Scientist: The target is phage protein GP46: MDNSKTVRLENWTDIQELVAMSIGTDKGRWWADPTFGSELWILKEEGKLDGTSAGKVRSYILESLAWLKTDGLVRSIECTAERTGKNEIRYVVTVVQPDGSSVFIKDVWYGIG

The starting minibinder is: MSKKKKHQKRILKILMKRFKKSFKKLKKKILKVANGDGSKEELYEAYEEISKKSDEENSLASEFILSKLEKLLKQ

Backbone model:
Amino acid sequence: MDNSKTVRLENWTDIQELVAMSIGTDKGRWWADPTFGSELWILKEEGKLDGTSAGKVRSYILESLAWLKTDGLVRSIECTAERTGKNEIRYVVTVVQPDGSSVFIKDVWYGIG
Amino acid sequence: MSKKKKHQKRILKILMKRFKKSFKKLKKKILKVANGDGSKEELYEAYEEISKKSDEENSLASEFILSKLEKLLKQ
Repeated sequence: MDNSKTVRLENWTDIQELVAMSIGTDKGRWWADPTFGSELWILKEEGKLDGTSAGKVRSYILESLAWLKTDGLVRSIECTAERTGKNEIRYVVTVVQPDGSSVFIKDVWYGIG
Repeated sequence: MSKKKKHQKRILKILMKRFKKSFKKLKKKILKVANGDGSKEELYEAYEEISKKSDEENSLASEFILSKLEKLLKQ
């Protein structure tokens, strides 16, 4: 897999790292907690992206991040996603932290990798 | 403690809340290290245990934990 599509997070805030980890871990694959992570891998297995793919990416991302709200680490989470190419979906995650500040995580998810 | 070390320890503590009860011993070892109560040898042991588990079933979450432990090992 192309590492240039995954930003290295050496200087990110705590929440940015937790969000990246949650989205990037395939649900079912982490031995410590098989419920952790996202189901984006399901969408990759479906093949070609279509008009429903951005909504699916948004939904899978939000599901992967729900624990942050349940655990009290964030006040709210929003996600937008837009298909920007044949195999590209751009997304923005907006997290409101308990202190009221916002953190934005922007990245591209690739359907075929 | 430096900003980077505080960050690494905080992330580890948050992730340990996800650990299944069946990994209670490993969780306690990692928390001991993250709280500054662990020796360098205990830190290496925690790293090796996570690395062994990750060899069986790799995931980004495990890679993040290993990265945090590596950064704590660097003095």

All structures and binding changes here are computed, not measured in the lab.

The first design is Q8V/A61V/S67L. Binder A61 sits against target W30 and F36, its backbone hydrogen-bonded to T25; the other two make no steady contact. Would it bind weaker than the start, or stronger?

Colleague: Stronger, by prediction, so this becomes the working design. V61 keeps those contacts and adds packing against target M21 and T25, while L67 only grazes target T6. Valine may fill a hydrophobic hollow better, though no swap is isolated.

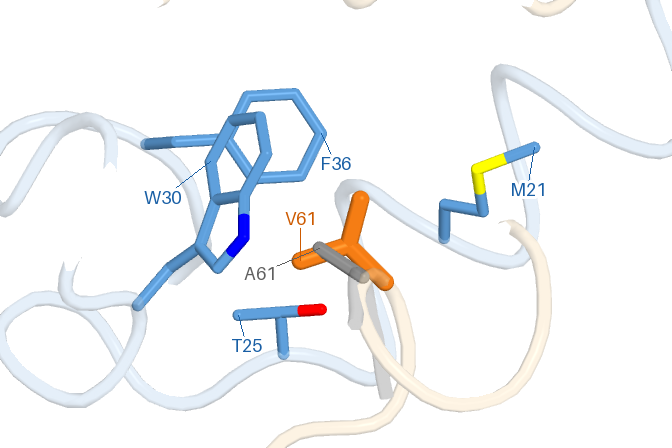
A61V beside target M21, T25, W30 and F36, with the old side chain gray, the new orange and target residues blue. Here and below, any dashes link polar atoms that lie close in one sampled model; the text follows the consensus of the predictions, so the two can differ.

Scientist: In binder helix 4, L60 touches target G24, and F64 covers target L9, E17 and M21. Good or bad for binding: L60V/F64N?

Colleague: Very bad, as modelled. V60 adds target M21, and N64 hydrogen-bonds to target E17 but leaves L9. Binder V61 loses its backbone bond. A small amide probably cannot replace the ring's packing.

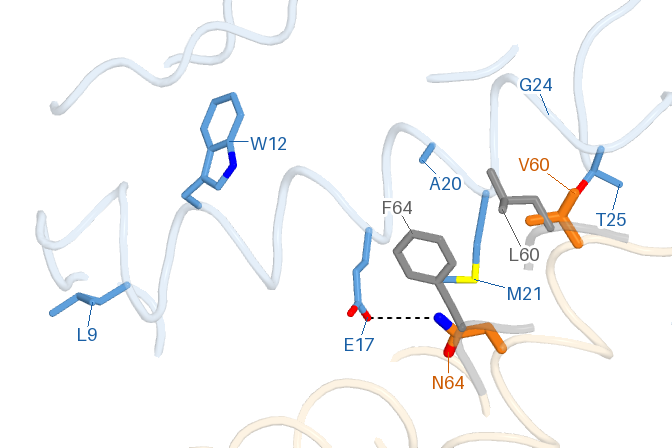
L60V/F64N near target L9, E17, M21 and G24.

Scientist: The binder's loop residue F23 rests on target W31 and A32; binder K71 has no steady partner. Does F23H/K71F weaken binding?

Colleague: No, it is predicted to strengthen it, and both swaps join the working design. H23 stays against target W31 and hydrogen-bonds to its backbone, while F71 finds no lasting contact. A ring with polar nitrogens may suit this spot, though F71 could contribute indirectly.

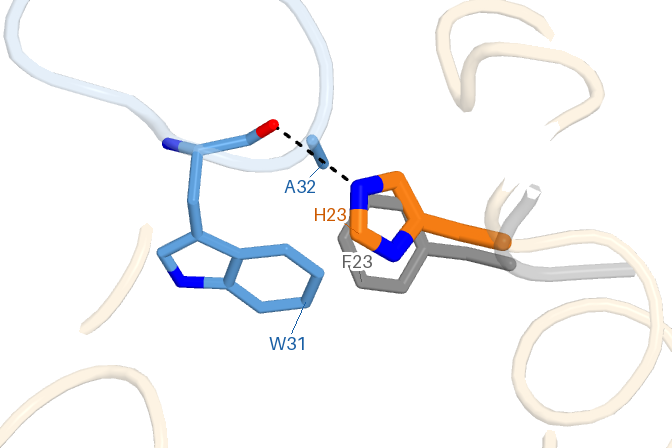
F23H beside target W31 and A32.

Scientist: Binder K4 grazes target E10, K53 lies against target W31, and V61 nestles among target M21, T25, W30 and F36. Is K4N/K53M/V61Y predicted to improve on the working design?

Colleague: No, it's a large step backward. The binder has no reliable placement, so there are no new contacts to read. Tyrosine may be too bulky for valine's hollow.

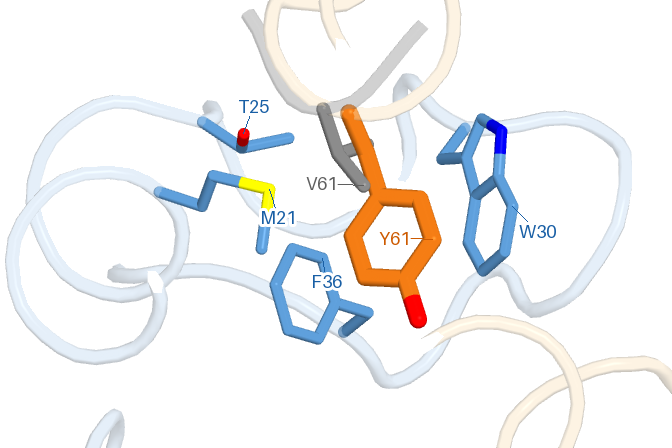
V61Y among target M21, T25, W30 and F36.

Scientist: E57Q/L60F/V61A changes the residues touching target R29, G24 and that hollow, respectively. Would it bind weaker or stronger?

Colleague: Much weaker, the prediction says. Q57 keeps target R29, F60 adds target M21 and T25, and A61 loses M21. That fits a preference for valine at 61, although phenylalanine could also be costly.

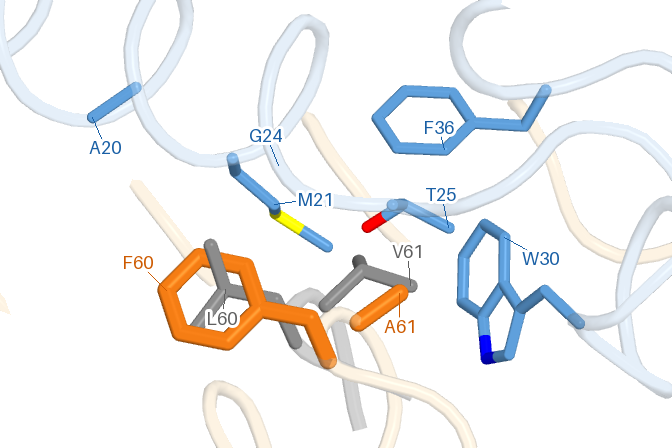
V61A/L60F near target M21, G24, T25, W30 and F36.

Scientist: In binder helix 1, I11 meets target D14 and L18, while L60 in helix 4 meets target G24. Is I11L/L60I good or bad?

Colleague: Bad for predicted binding. Both new side chains reach target M21, and L11 also reaches target E17, but binder H7 stops packing there. Binder E57 and S59 leave target R29. Different branching may shift the fit at other residues' expense.

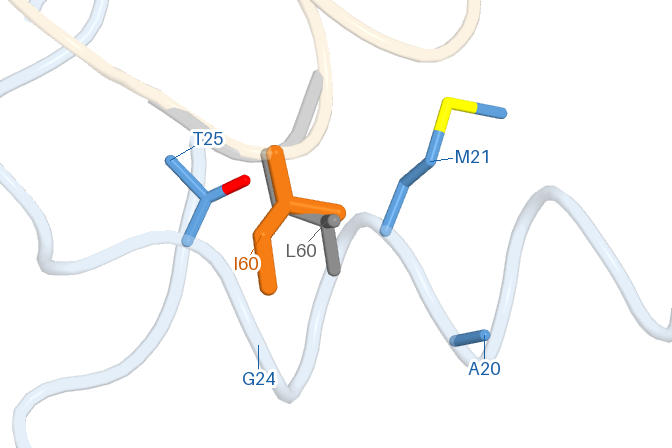
L60I beside target A20, M21, G24 and T25.

Scientist: Binder I11 touches target D14 and L18, F19 spans target W30, W31 and A32, and H23 bonds to target W31. Does I11V/F19W/H23L weaken binding?

Colleague: Yes, greatly, as computed. V11 loses target L18, W19 loses target W30, and leucine cannot make histidine's hydrogen bond. Any of these losses could matter; even the larger ring reaches less of the target.

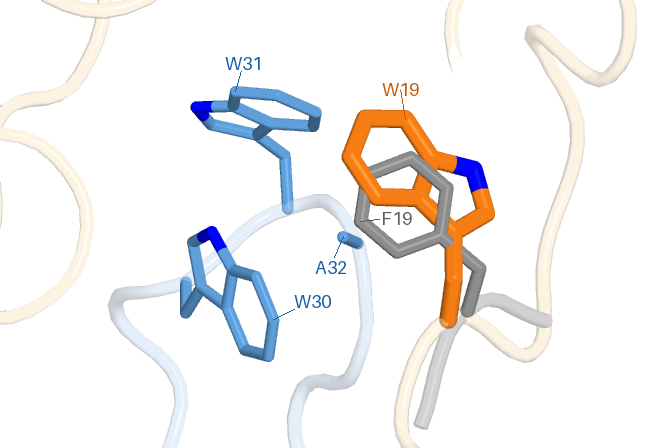
F19W beside target W30, W31 and A32.

Scientist: I50 in binder helix 3 touches target W31, and the loop's E57 touches target R29. Is I50V/E57M expected to be an improvement?

Colleague: No, roughly equal, so neither swap is kept. Both retain their partners. Binder S54 gains a hydrogen bond to target W31 as binder S62 loses its bond to target W30, perhaps an even trade.

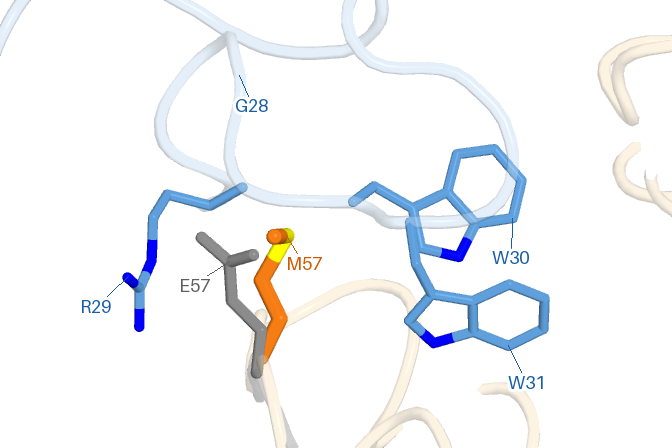
E57M near target G28, R29, W30 and W31.

Scientist: Binder K4 brushes target E10, E57 meets target R29, and F64 covers target L9, E17 and M21. Would K4E/E57M/F64R bind weaker or stronger?

Colleague: Probably neither; the predictions are about level, and the working design stays. E4 brushes target V7, and M57 keeps its partner. R64 loses target L9 but keeps M21 and forms a salt bridge with E17. Arginine's long stem and positive charge may compensate for the ring.

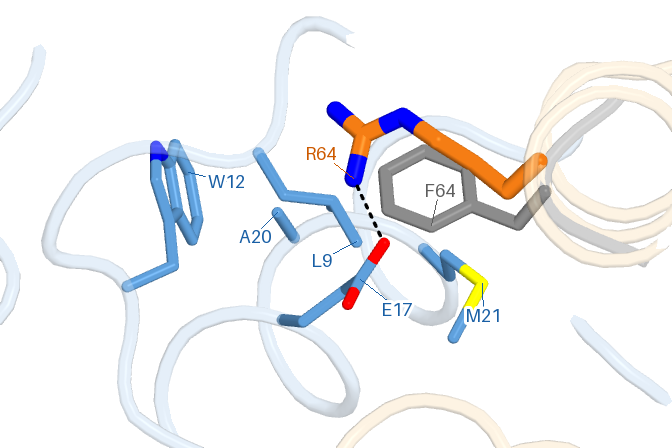
F64R near target L9, E17 and M21.

Scientist: Binder R18 lies against target W30, F36 and W67, with a salt bridge to D33 and a hydrogen bond to T35. Binder F64 covers target L9, E17 and M21. Good or bad: R18Y/F64I?

Colleague: Bad, by prediction. Y18 still touches target W30, D33 and W67, but without the salt bridge or hydrogen bond, and I64 leaves target E17. Aromatic packing probably doesn't replace the charge pairing, though both swaps may cost something.

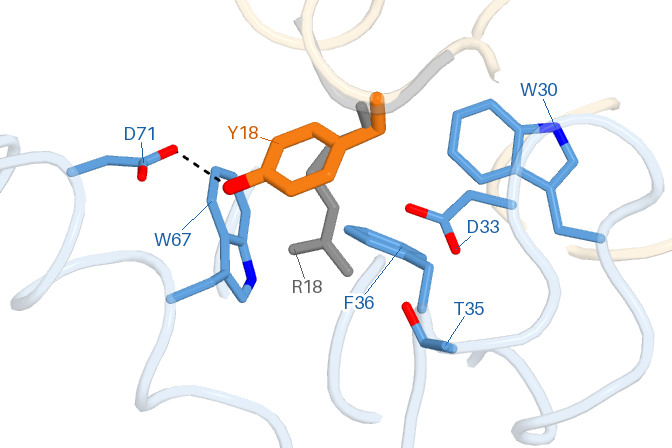
R18Y among target W30, D33, T35, F36 and W67.

Scientist: Binder F19 spans target W30 through A32, while binder H23 and S62 hydrogen-bond to target W31 and W30, respectively. Does F19I/H23F/S62D weaken binding?

Colleague: No, modelled binding looks unaffected, and nothing is carried forward. I19 loses target W30 and F23 lacks histidine's bond, but D62 hydrogen-bonds to both target tryptophans. Aspartate is a good acceptor and may offset those losses.

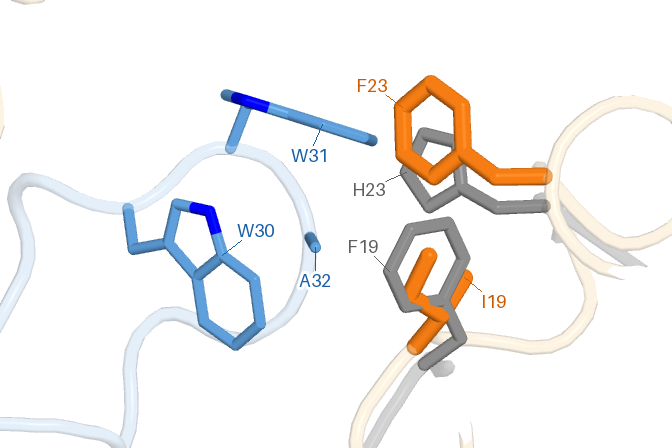
F19I/H23F beside target W30, W31 and A32.

Scientist: Binder H7 hydrogen-bonds to target D14 and E17, R18 pairs with target D33, and E57 touches target R29. Is H7F/R18I/E57N a predicted improvement?

Colleague: No, a major step backward, with no trustworthy bound arrangement. Phenylalanine and isoleucine offer neither side-chain hydrogen bonds nor charge, so the target's acidic residues plausibly lose their partners.

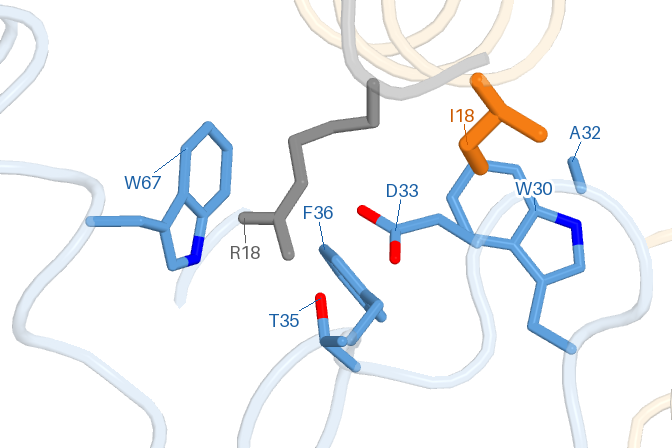
R18I laid onto the working design's pose, near target W30, D33, T35, F36 and W67.

Scientist: H7W/E57L replaces the histidine bonded to target D14 and E17, and the glutamate against target R29. Weaker or stronger?

Colleague: Far weaker is the expectation, and the binder's placement is again uncertain. Binder R18 is intact this time, and methionine was tolerated at 57, so suspicion falls on a bulky ring displacing histidine's polar contacts.

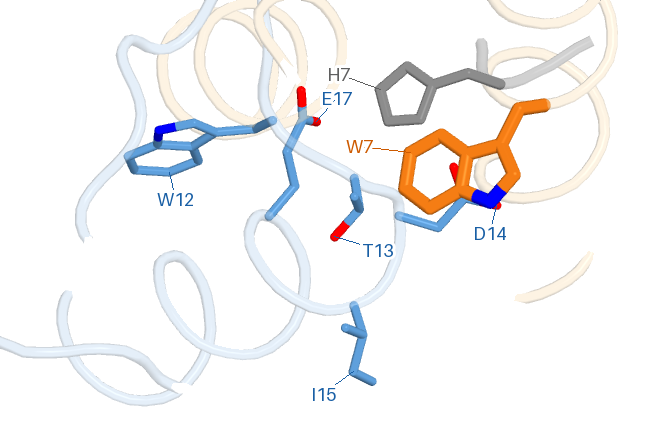
H7W laid onto the working design's pose, near target W12, T13, D14 and E17.

Scientist: Binder F19 rests on target W30, W31 and A32, and binder E57 on target R29. Is F19Y/E57Q good or bad?

Colleague: Bad, as computed. Both keep their partners, and Q57 adds a hydrogen bond to target G28's backbone. Binder N58 gains a backbone bond to target R29, while binder S62 loses its bond to target W30. These contacts don't clearly explain the decline.

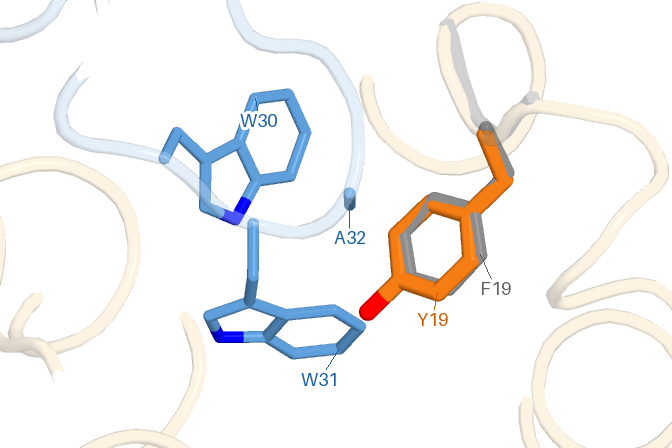
F19Y beside target W30, W31 and A32.

Scientist: Binder I11 touches target D14 and L18, I14 sits among target L18, W67 and L73, and H23 bonds to target W31. Does I11H/I14L/H23I weaken binding?

Colleague: Yes, sharply, in the prediction. H11 hydrogen-bonds to target D14 and E17, but binder H7 loses its hold on E17. L14 retains only target L73, and I23 lacks histidine's bond. The new polar contacts apparently cannot repay these losses.

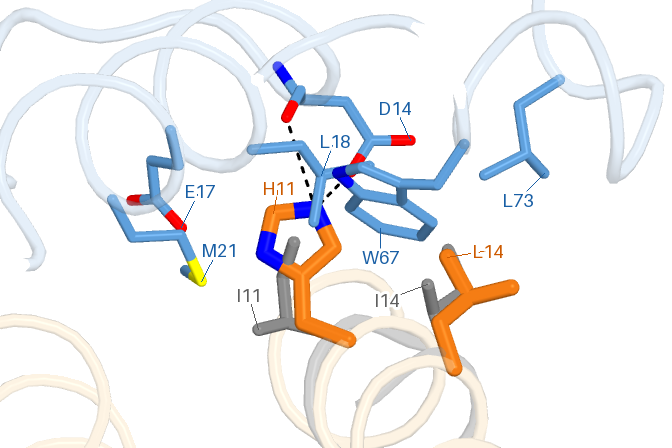
I11H/I14L near target D14, E17, L18, W67 and L73.

Scientist: Binder F19 spans target W30 through A32, S59 meets target R29, and F64 covers target L9, E17 and M21. Is F19W/S59F/F64N predicted to beat the working design?

Colleague: No, it falls far behind. W19 again loses target W30, F59 has no steady partner, and N64 again bonds to target E17 while leaving L9. Lost hydrophobic packing is a likely cause.

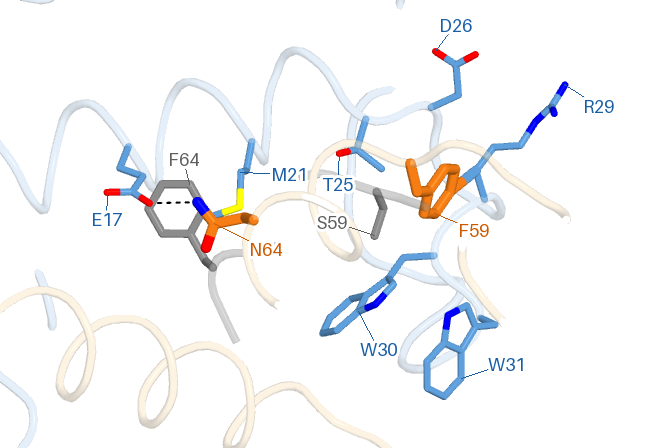
F64N/S59F near target E17, M21, R29 and W30.

Scientist: Binder H7 bonds to target D14 and E17, H23 bonds to target W31, and L60 touches target G24. Would H7N/H23F/L60P bind weaker or stronger?

Colleague: Weaker, as modelled. N7 only skims target E10 and D14, F23 rests on target W31 and A32, and P60 meets target G24 and T25. Losing the histidines' hydrogen bonds probably hurts, and proline may also constrain the start of helix 4.

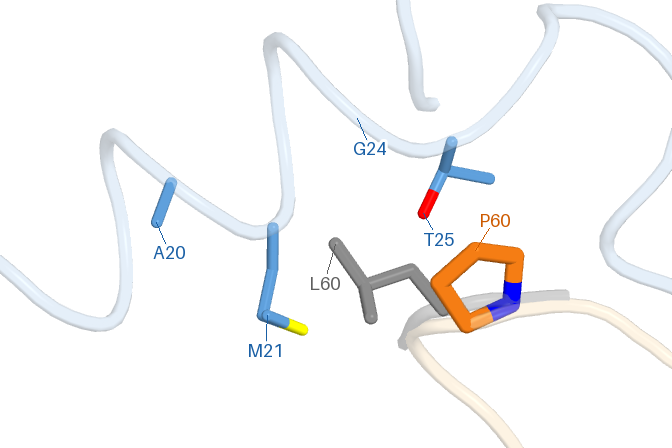
L60P beside target A20, M21, G24 and T25.

Scientist: Which design comes out best overall?

Colleague: The working design, carrying Q8V/F23H/A61V/S67L/K71F, is predicted to bind far better than the start, with a confidently modelled interface. Its sequence is: MSKKKKHVKRILKILMKRFKKSHKKLKKKILKVANGDGSKEELYEAYEEISKKSDEENSLVSEFILLKLEFLLKQ

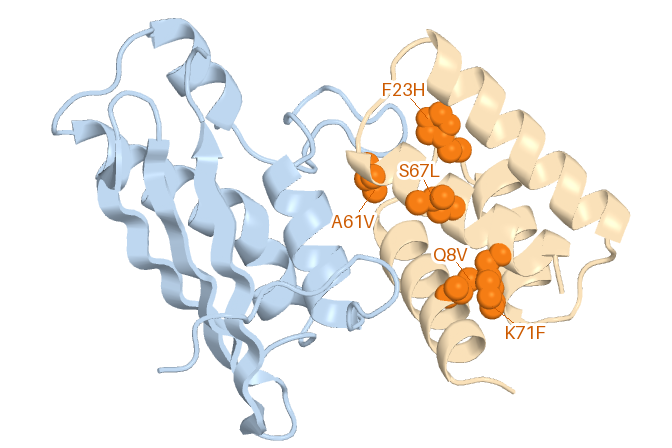
The whole final complex, target pale blue and binder pale orange, with side chains that differ from the start as orange spheres.

Scientist: What does this target want from a binder?

Colleague: The predictions favor polar partners for its acidic residues and closely fitted packing around its hydrophobic ones, though the swaps came in groups, so each preference is an inference. Binder H7 donates hydrogen bonds to target D14 and E17, and binder R18 supplies positive charge for target D33. The binder's I11 and I14 suit target L18, and its compact V61 suits the hollow between target M21, W30 and F36.

Around target W30 and W31, they favor binder F19 and H23, although I19 with F23 is tolerated alongside D62. Binder position 64 seems to need phenylalanine's broad ring or arginine's reach and charge, while 50 tolerates valine and 57 methionine. Designs fare worse with large hydrophobic rings at 7, uncharged residues at 18, larger rings at 19, tyrosine at 61, asparagine or isoleucine at 64, or any replacement tried for L60.